# Mutating a minibinder against a Vogesella DUF2218 protein

The target is a DUF2218 domain-containing protein from Vogesella.

Target sequence: MIHYHALVATPHAGTYLFKLCKHFARKVPVEFDAQRGQVCFPYGNCVLESDAAGLRLRSSGESLAQVQQVMAVLDSHLALITRQAPLQIVWQPD

Starting binder sequence: SEEEELAEMREVLAPKRARNARRIRNQVAELAAAGDEEGRRRYIREAAGFMKQVFGFIDLRDFVND

All structures and outcomes here are computational predictions about the binding interface, not measurements.

## F50Y and F63S

Is the binder predicted to bind the target better with F50Y and F63S? No, far worse, so the starting design remains the incumbent.

Binder F50, in helix 3, rests against target Q69 and A72, while F63, in the tail, nestles among target H23, H77, L80 and I81. The mutant cannot be placed reliably, so its contacts are unknown. Losing the tail's aromatic ring is a plausible cause, though F50Y may contribute.

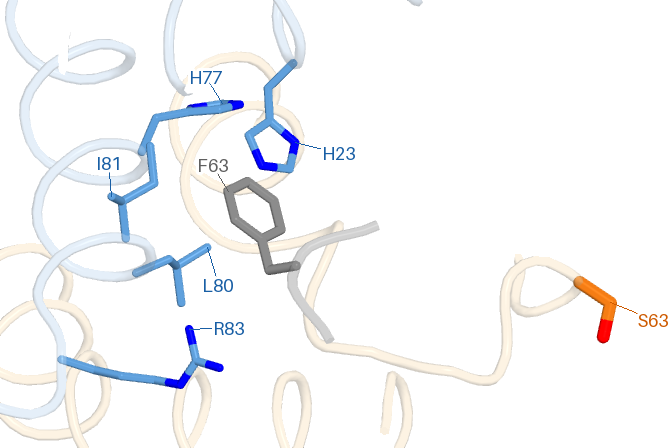
F63S laid onto the earlier pose, with the old side chain gray, the new one orange, and target H23, H77, L80, I81 and R83 blue. Dashes in these pictures mark polar contacts in a single prediction; the description keeps to bonds found in a majority of the models.

## M9A and I44E

What do M9A and I44E do to the modelled strength of the complex? They weaken it, and both are dropped.

Binder M9, in helix 1, lies against target L80 and R83, which alanine hardly reaches. Binder position 44, in helix 2, makes no lasting contact in either form. Lost nonpolar contact may explain the decline, though the glutamate could also unsettle the binder's fold.

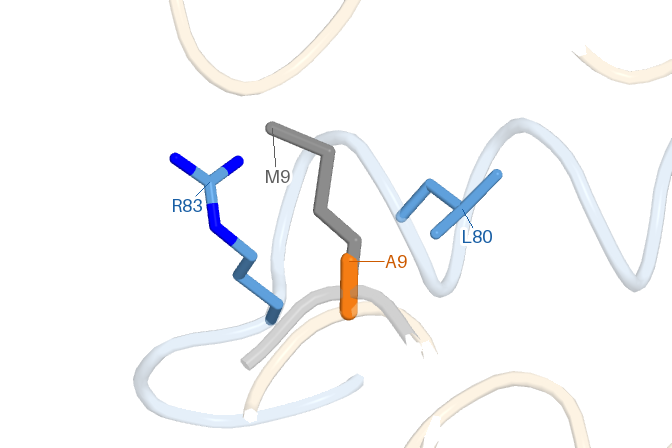
M9A beside target L80 and R83.

## Q27T

Does Q27T compromise predicted binding relative to the incumbent? No, it is an improvement, and this mutant takes over.

The binder's glutamine, in helix 1, has no steady partner on the target. Threonine touches target L64 and hydrogen-bonds to Q68, a mixed site that seems to suit its methyl and hydroxyl groups. Along the same helix, binder R19 gains a salt bridge to target D75 and binder N20 meets target A72, although binder Q53 loses some packing.

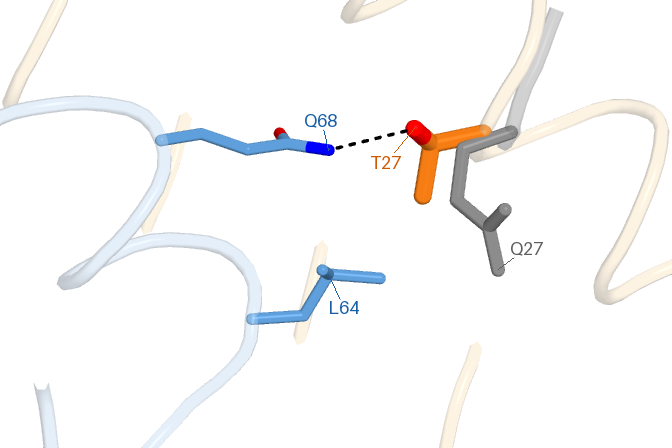
Q27T with target L64 and Q68, the old binder laid onto the new pose.

## E5D and M9R

How does the mutant with E5D and M9R compare with the incumbent in predicted affinity? It falls far short and is discarded.

In helix 1, binder E5 forms a salt bridge with target R83, and binder M9 covers target L80 and R83. Neither replacement keeps a steady contact, and the binder sits differently. Aspartate has less reach, and arginine brings positive charge toward target R83, so either could be responsible.

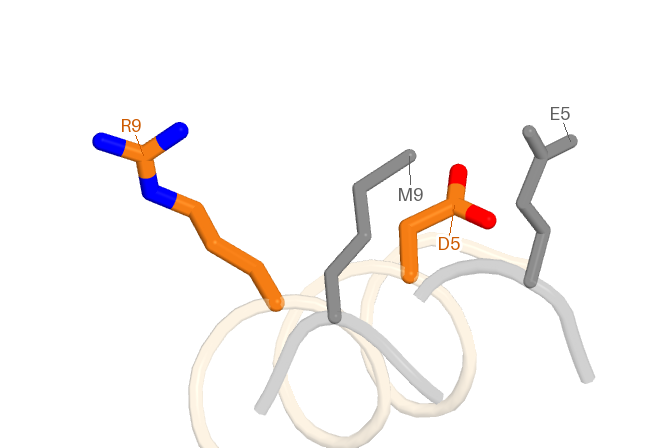
M9R and E5D, the old binder laid onto the new pose, with no target residue near enough to draw.

## Q53Y and D66S

Is the mutant with Q53Y and D66S expected to bind the target worse? Yes, far worse, so the incumbent stays.

Binder Q53, in helix 3, hydrogen-bonds to target Q69, and binder D66, in the tail, to target H23. Both bonds vanish, and binder V54 comes away from target A72 and V73. A bulky ring or a shortened tail residue may disrupt these polar pairings, but the effects cannot be separated.

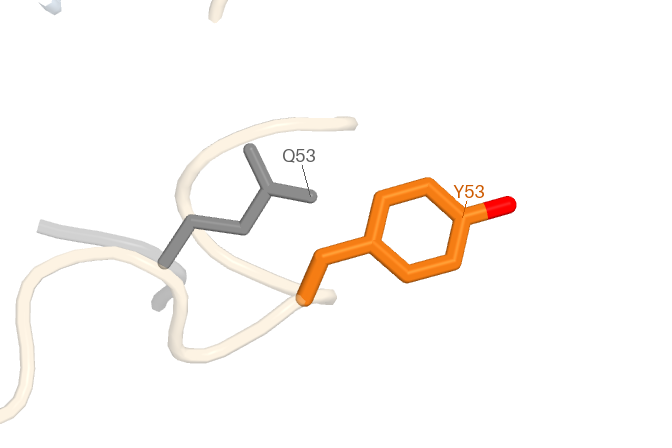
Q53Y, the old binder laid onto the new pose, with no target residue close enough to show.

## M9L and F50M

Is the binder predicted to bind the target better with M9L and F50M? Yes, better, and both are carried forward.

Binder L9 preserves the contact with target L80 and R83. Binder F50 touches only target Q69 in the incumbent, whereas methionine also reaches A65 and Q68, perhaps because a flexible chain follows this helix more closely than a rigid ring. Binder V12 also regains target L80, so either mutation may contribute.

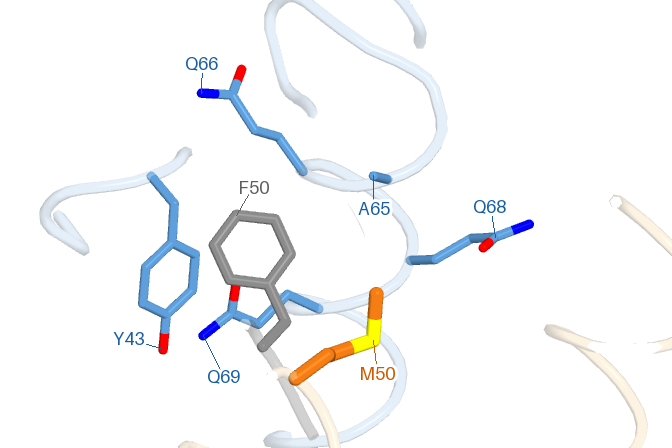
F50M among target Y43, A65, Q66, Q68 and Q69.

## D62N

What does D62N do to the computed strength of the complex? It weakens it, so aspartate stays.

In the binder's tail, D62 leans on target H23 and forms a salt bridge with R26. Asparagine still touches target R26 but cannot pair with its charge. Since the side chains are nearly the same size, the negative charge is probably what matters.

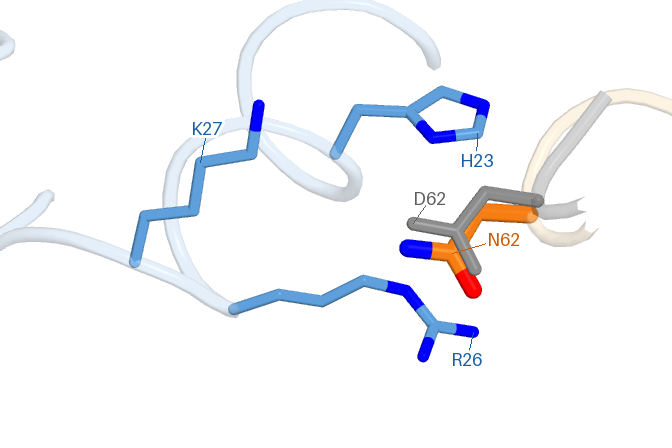
D62N near target H23, R26 and K27.

## K16I and A47T

Do K16I and A47T compromise predicted binding relative to the incumbent? Yes, they do, and neither is kept.

Binder I16, in helix 1, meets target D75, S76 and A79 just as lysine does, and position 47, in helix 2, only grazes target A65 either way. These contacts do not explain the decline. Losses elsewhere may matter, including the salt bridge from binder E5 to target R83.

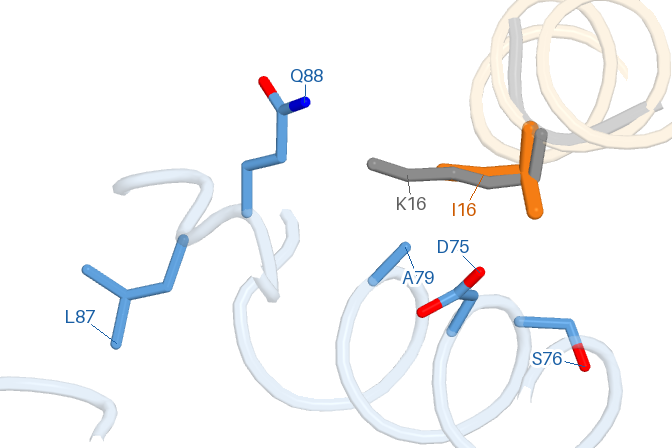
K16I with target D75, S76, A79, L87 and Q88.

## I58V

How does the I58V mutant compare with the incumbent in modelled affinity? It falls short, and isoleucine is retained.

Binder I58, in the loop after helix 3, sits against target H77 and L80. Valine is one carbon shorter and merely brushes them, suggesting that this spot needs the extra reach. Contacts also shift farther away, with binder Q53 losing its hydrogen bond to target Q69.

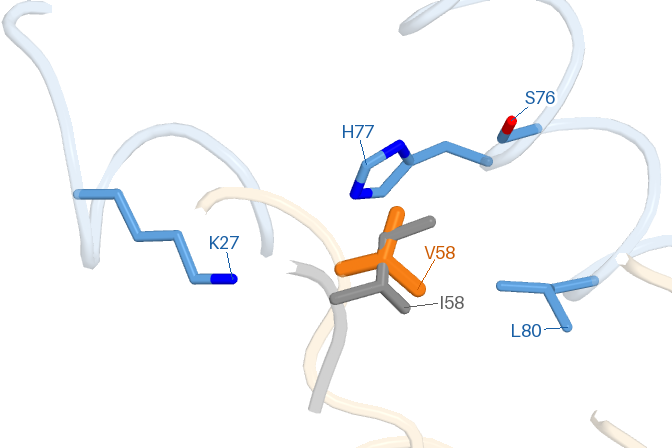
I58V near target K27, S76, H77 and L80.

## A47F and N65W

Is the mutant with A47F and N65W expected to bind the target worse? Yes, far worse, and it is set aside.

Binder F47 presses on target A65 and Q68, while W65 in the tail loses asparagine's faint contact with target R83. The binder shifts, and its helix 1 gives up contacts with target D75, S76 and R83. The added bulk may pry the partners out of alignment, though neither ring is tested alone.

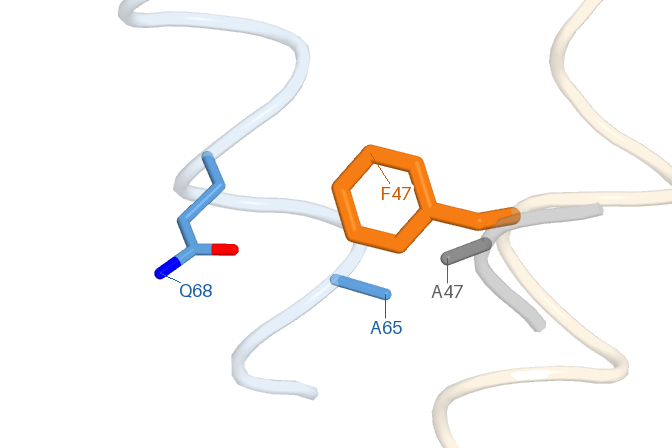
A47F against target A65 and Q68.

## F57D and D62E

Is the binder predicted to bind the target better with F57D and D62E? No, about the same, so the incumbent holds.

In helix 3, aspartate gives up most of binder F57's contact with target K27. The longer binder E62 keeps the salt bridge to target R26, adds another to K27 and hydrogen-bonds to H23. Gain and loss might cancel, or both might be small.

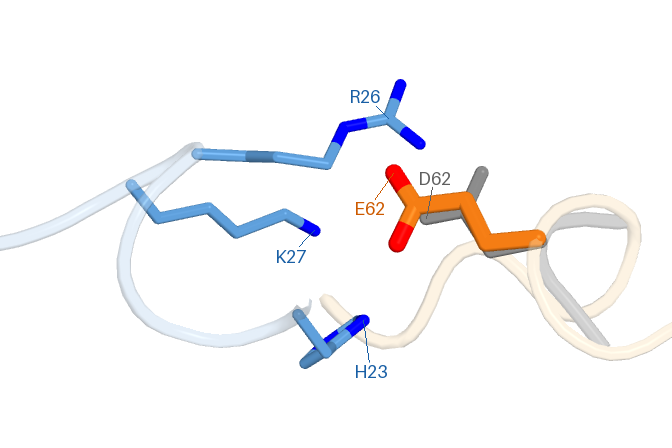
D62E with target H23, R26 and K27.

## K16V and Q53R

What do K16V and Q53R do to the predicted strength of the complex? They strengthen it, and this mutant becomes the incumbent.

Binder V16 stays against target D75 and S76 but lets go of A79. Binder R53 keeps the hydrogen bond to target Q69 and now also lies along that residue. Binder N20 gains a hydrogen bond to target D75, while binder E5 and R19 lose their salt bridges. Arginine's longer chain or a resettled helix 1 could account for the gain.

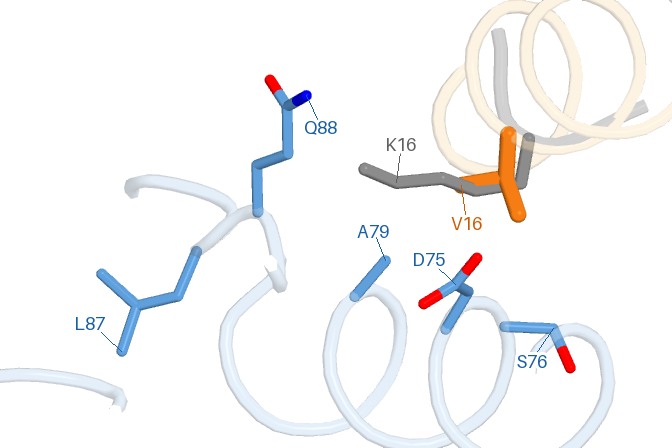
K16V with target D75, S76, A79, L87 and Q88.

## Y43L

Does Y43L compromise modelled binding relative to the incumbent? Yes, severely, so tyrosine stays.

The binder's Y43, in helix 2, spreads over target L64, A65 and Q68 and hydrogen-bonds to Q68. Leucine, shorter and without a hydroxyl, holds none of these contacts. This end of the target helix appears to favor a broad ring with a polar tip.

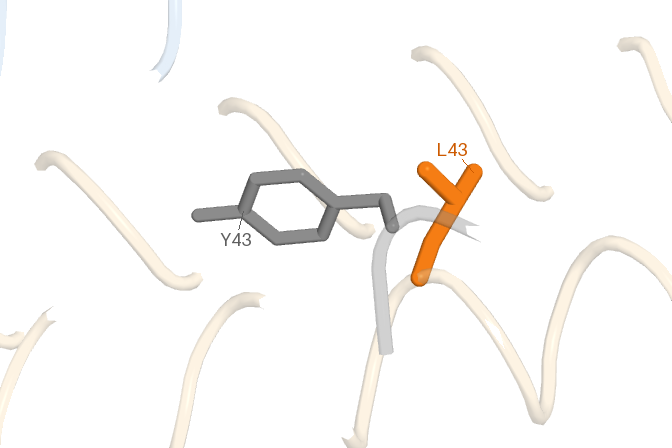
Y43L, the old binder laid onto the new pose, with no target residue near enough to draw.

## F57D

How does the mutant with F57D alone compare with the incumbent in computed affinity? It matches it closely and is not adopted.

Binder F57 now contacts target F24, K27, V28, F41, V73 and H77, and its backbone hydrogen-bonds to K27. Aspartate only skims target K27. The contacts do not explain why leaving so much nonpolar surface costs so little, but the result agrees with the earlier mutant containing F57D.

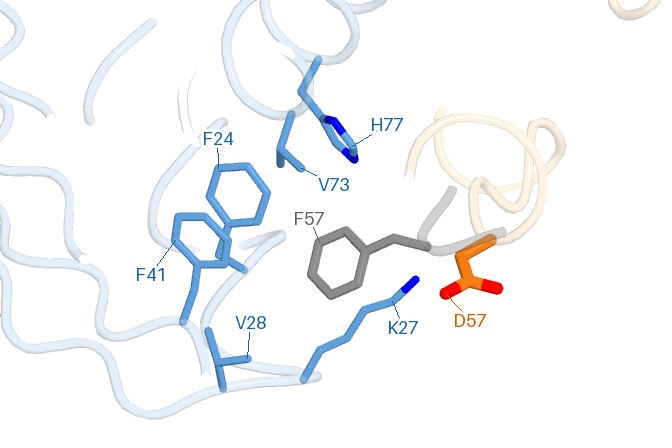
F57D with target F24, K27, V28, F41, V73 and H77.

## V16I and M50V

Is the mutant with V16I and M50V expected to bind the target worse? No, about equally well, and the incumbent is unchanged.

Binder I16 adds target A79 to valine's contacts. Binder V50 keeps target Q69 but loses A65 and Q68, and binder I58 slips off target L80. These changes may offset each other, and isoleucine at binder position 16 appears tolerable in this setting.

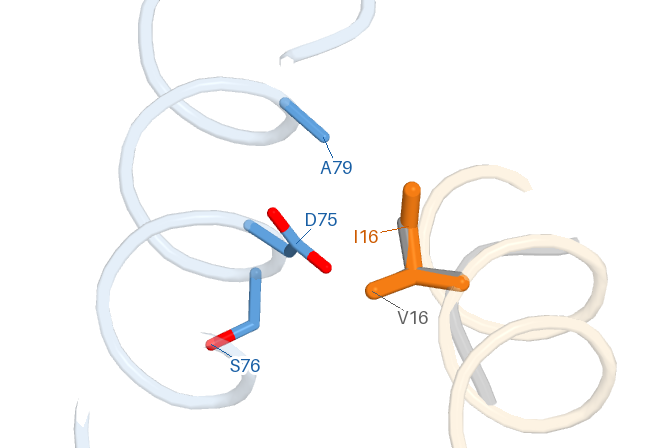
V16I beside target D75, S76 and A79.

## L9W

Is the binder predicted to bind the target better with L9W? No, worse, so leucine remains.

Tryptophan touches target L80 and R83 as leucine does, and binder D62 even gains a hydrogen bond to target H23. The contacts offer no clear cause. Taken with the alanine and arginine mutants, the result suggests that binder position 9 prefers a medium-sized nonpolar side chain.

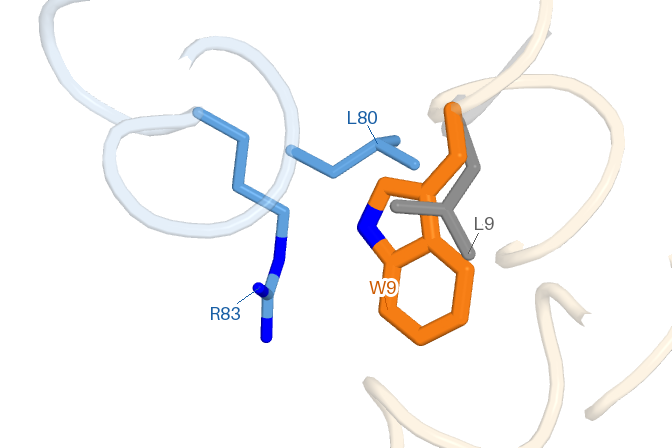
L9W against target L80 and R83.

## V12I and N20L

What do V12I and N20L do to the modelled strength of the complex? Nothing notable, and neither is carried forward.

Both lie in helix 1. Binder I12 meets target A79, L80 and R83 just as valine does. Binder L20 stays against target A72 but cannot make asparagine's hydrogen bond to D75. That bond seems dispensable, unless the larger nonpolar side chains make up for it.

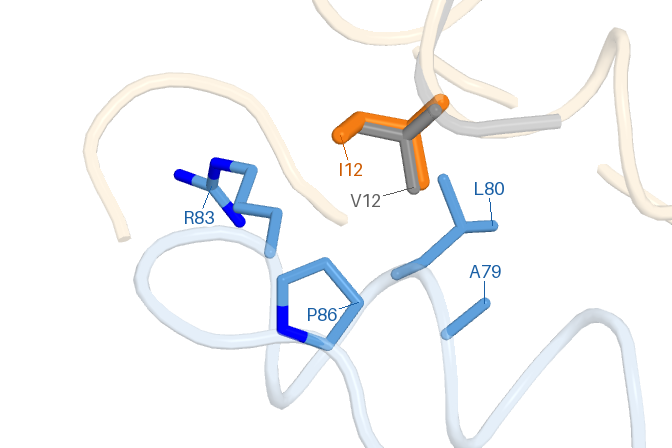
V12I with target A79, L80, R83 and P86.

## E46D and F63A

Do E46D and F63A compromise predicted binding relative to the incumbent? Yes, they do, and both are dropped.

Shortening binder E46, in helix 2, removes its hydrogen bond to target S63. Binder A63 loses the ring's contacts with target H23, H77, L80 and I81, along with the backbone hydrogen bond to R83. A new salt bridge from binder D66 to target R26 apparently does not compensate. The tail's ring again looks important, though it is never changed alone.

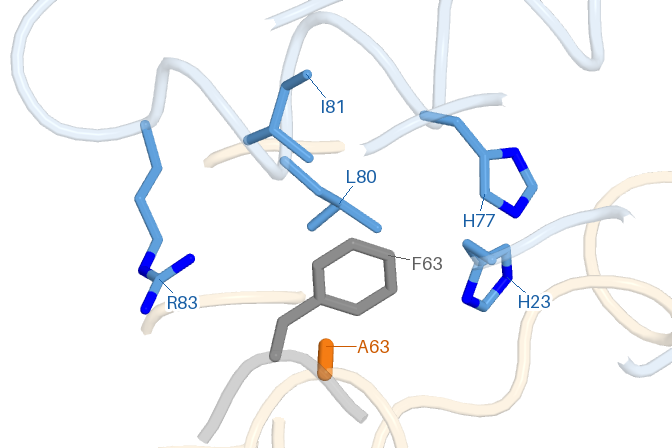
F63A with target H23, H77, L80, I81 and R83.

## M9L, K16V, Q27T, F50M and Q53R together

The best design overall carries these five mutations. It is predicted to bind far better than the starting design, and its interface is modelled with confidence.

Final binder sequence: SEEEELAELREVLAPVRARNARRIRNTVAELAAAGDEEGRRRYIREAAGMMKRVFGFIDLRDFVND

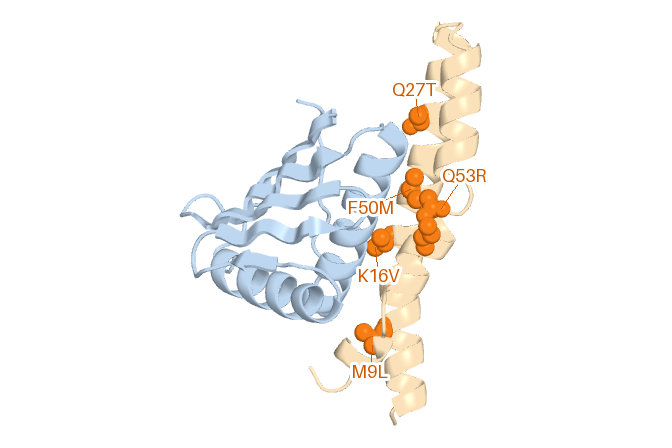
The whole final complex, with the target pale blue, the binder pale orange and the side chains that differ from the start as orange spheres.

## What does this target want from a binder?

The predictions favor covering the target's helical stretch from L64 to I81. Near target L64 and Q68, they prefer side chains that combine nonpolar contact with a hydrogen bond, and single mutations support both binder T27 and Y43. Around target H77 and L80, they prefer well-fitted nonpolar residues: a medium-sized one at binder position 9, isoleucine over valine at 58, and probably an aromatic ring at 63. Opposite target R26, they favor an acidic residue at binder position 62.

Between the ends of that stretch, the favored binder has a compact V16, a flexible M50 and a long, hydrogen-bonding R53, though each arrives with another mutation. Binder positions 12, 20 and 57 appear more forgiving, even though F57 looks well buried.

The predictions argue against shrinking the main anchors or neutralizing binder position 62. They also disfavor tryptophan at binder position 9 and, on the evidence of paired mutations, arginine there and large rings at 47, 53 or 65.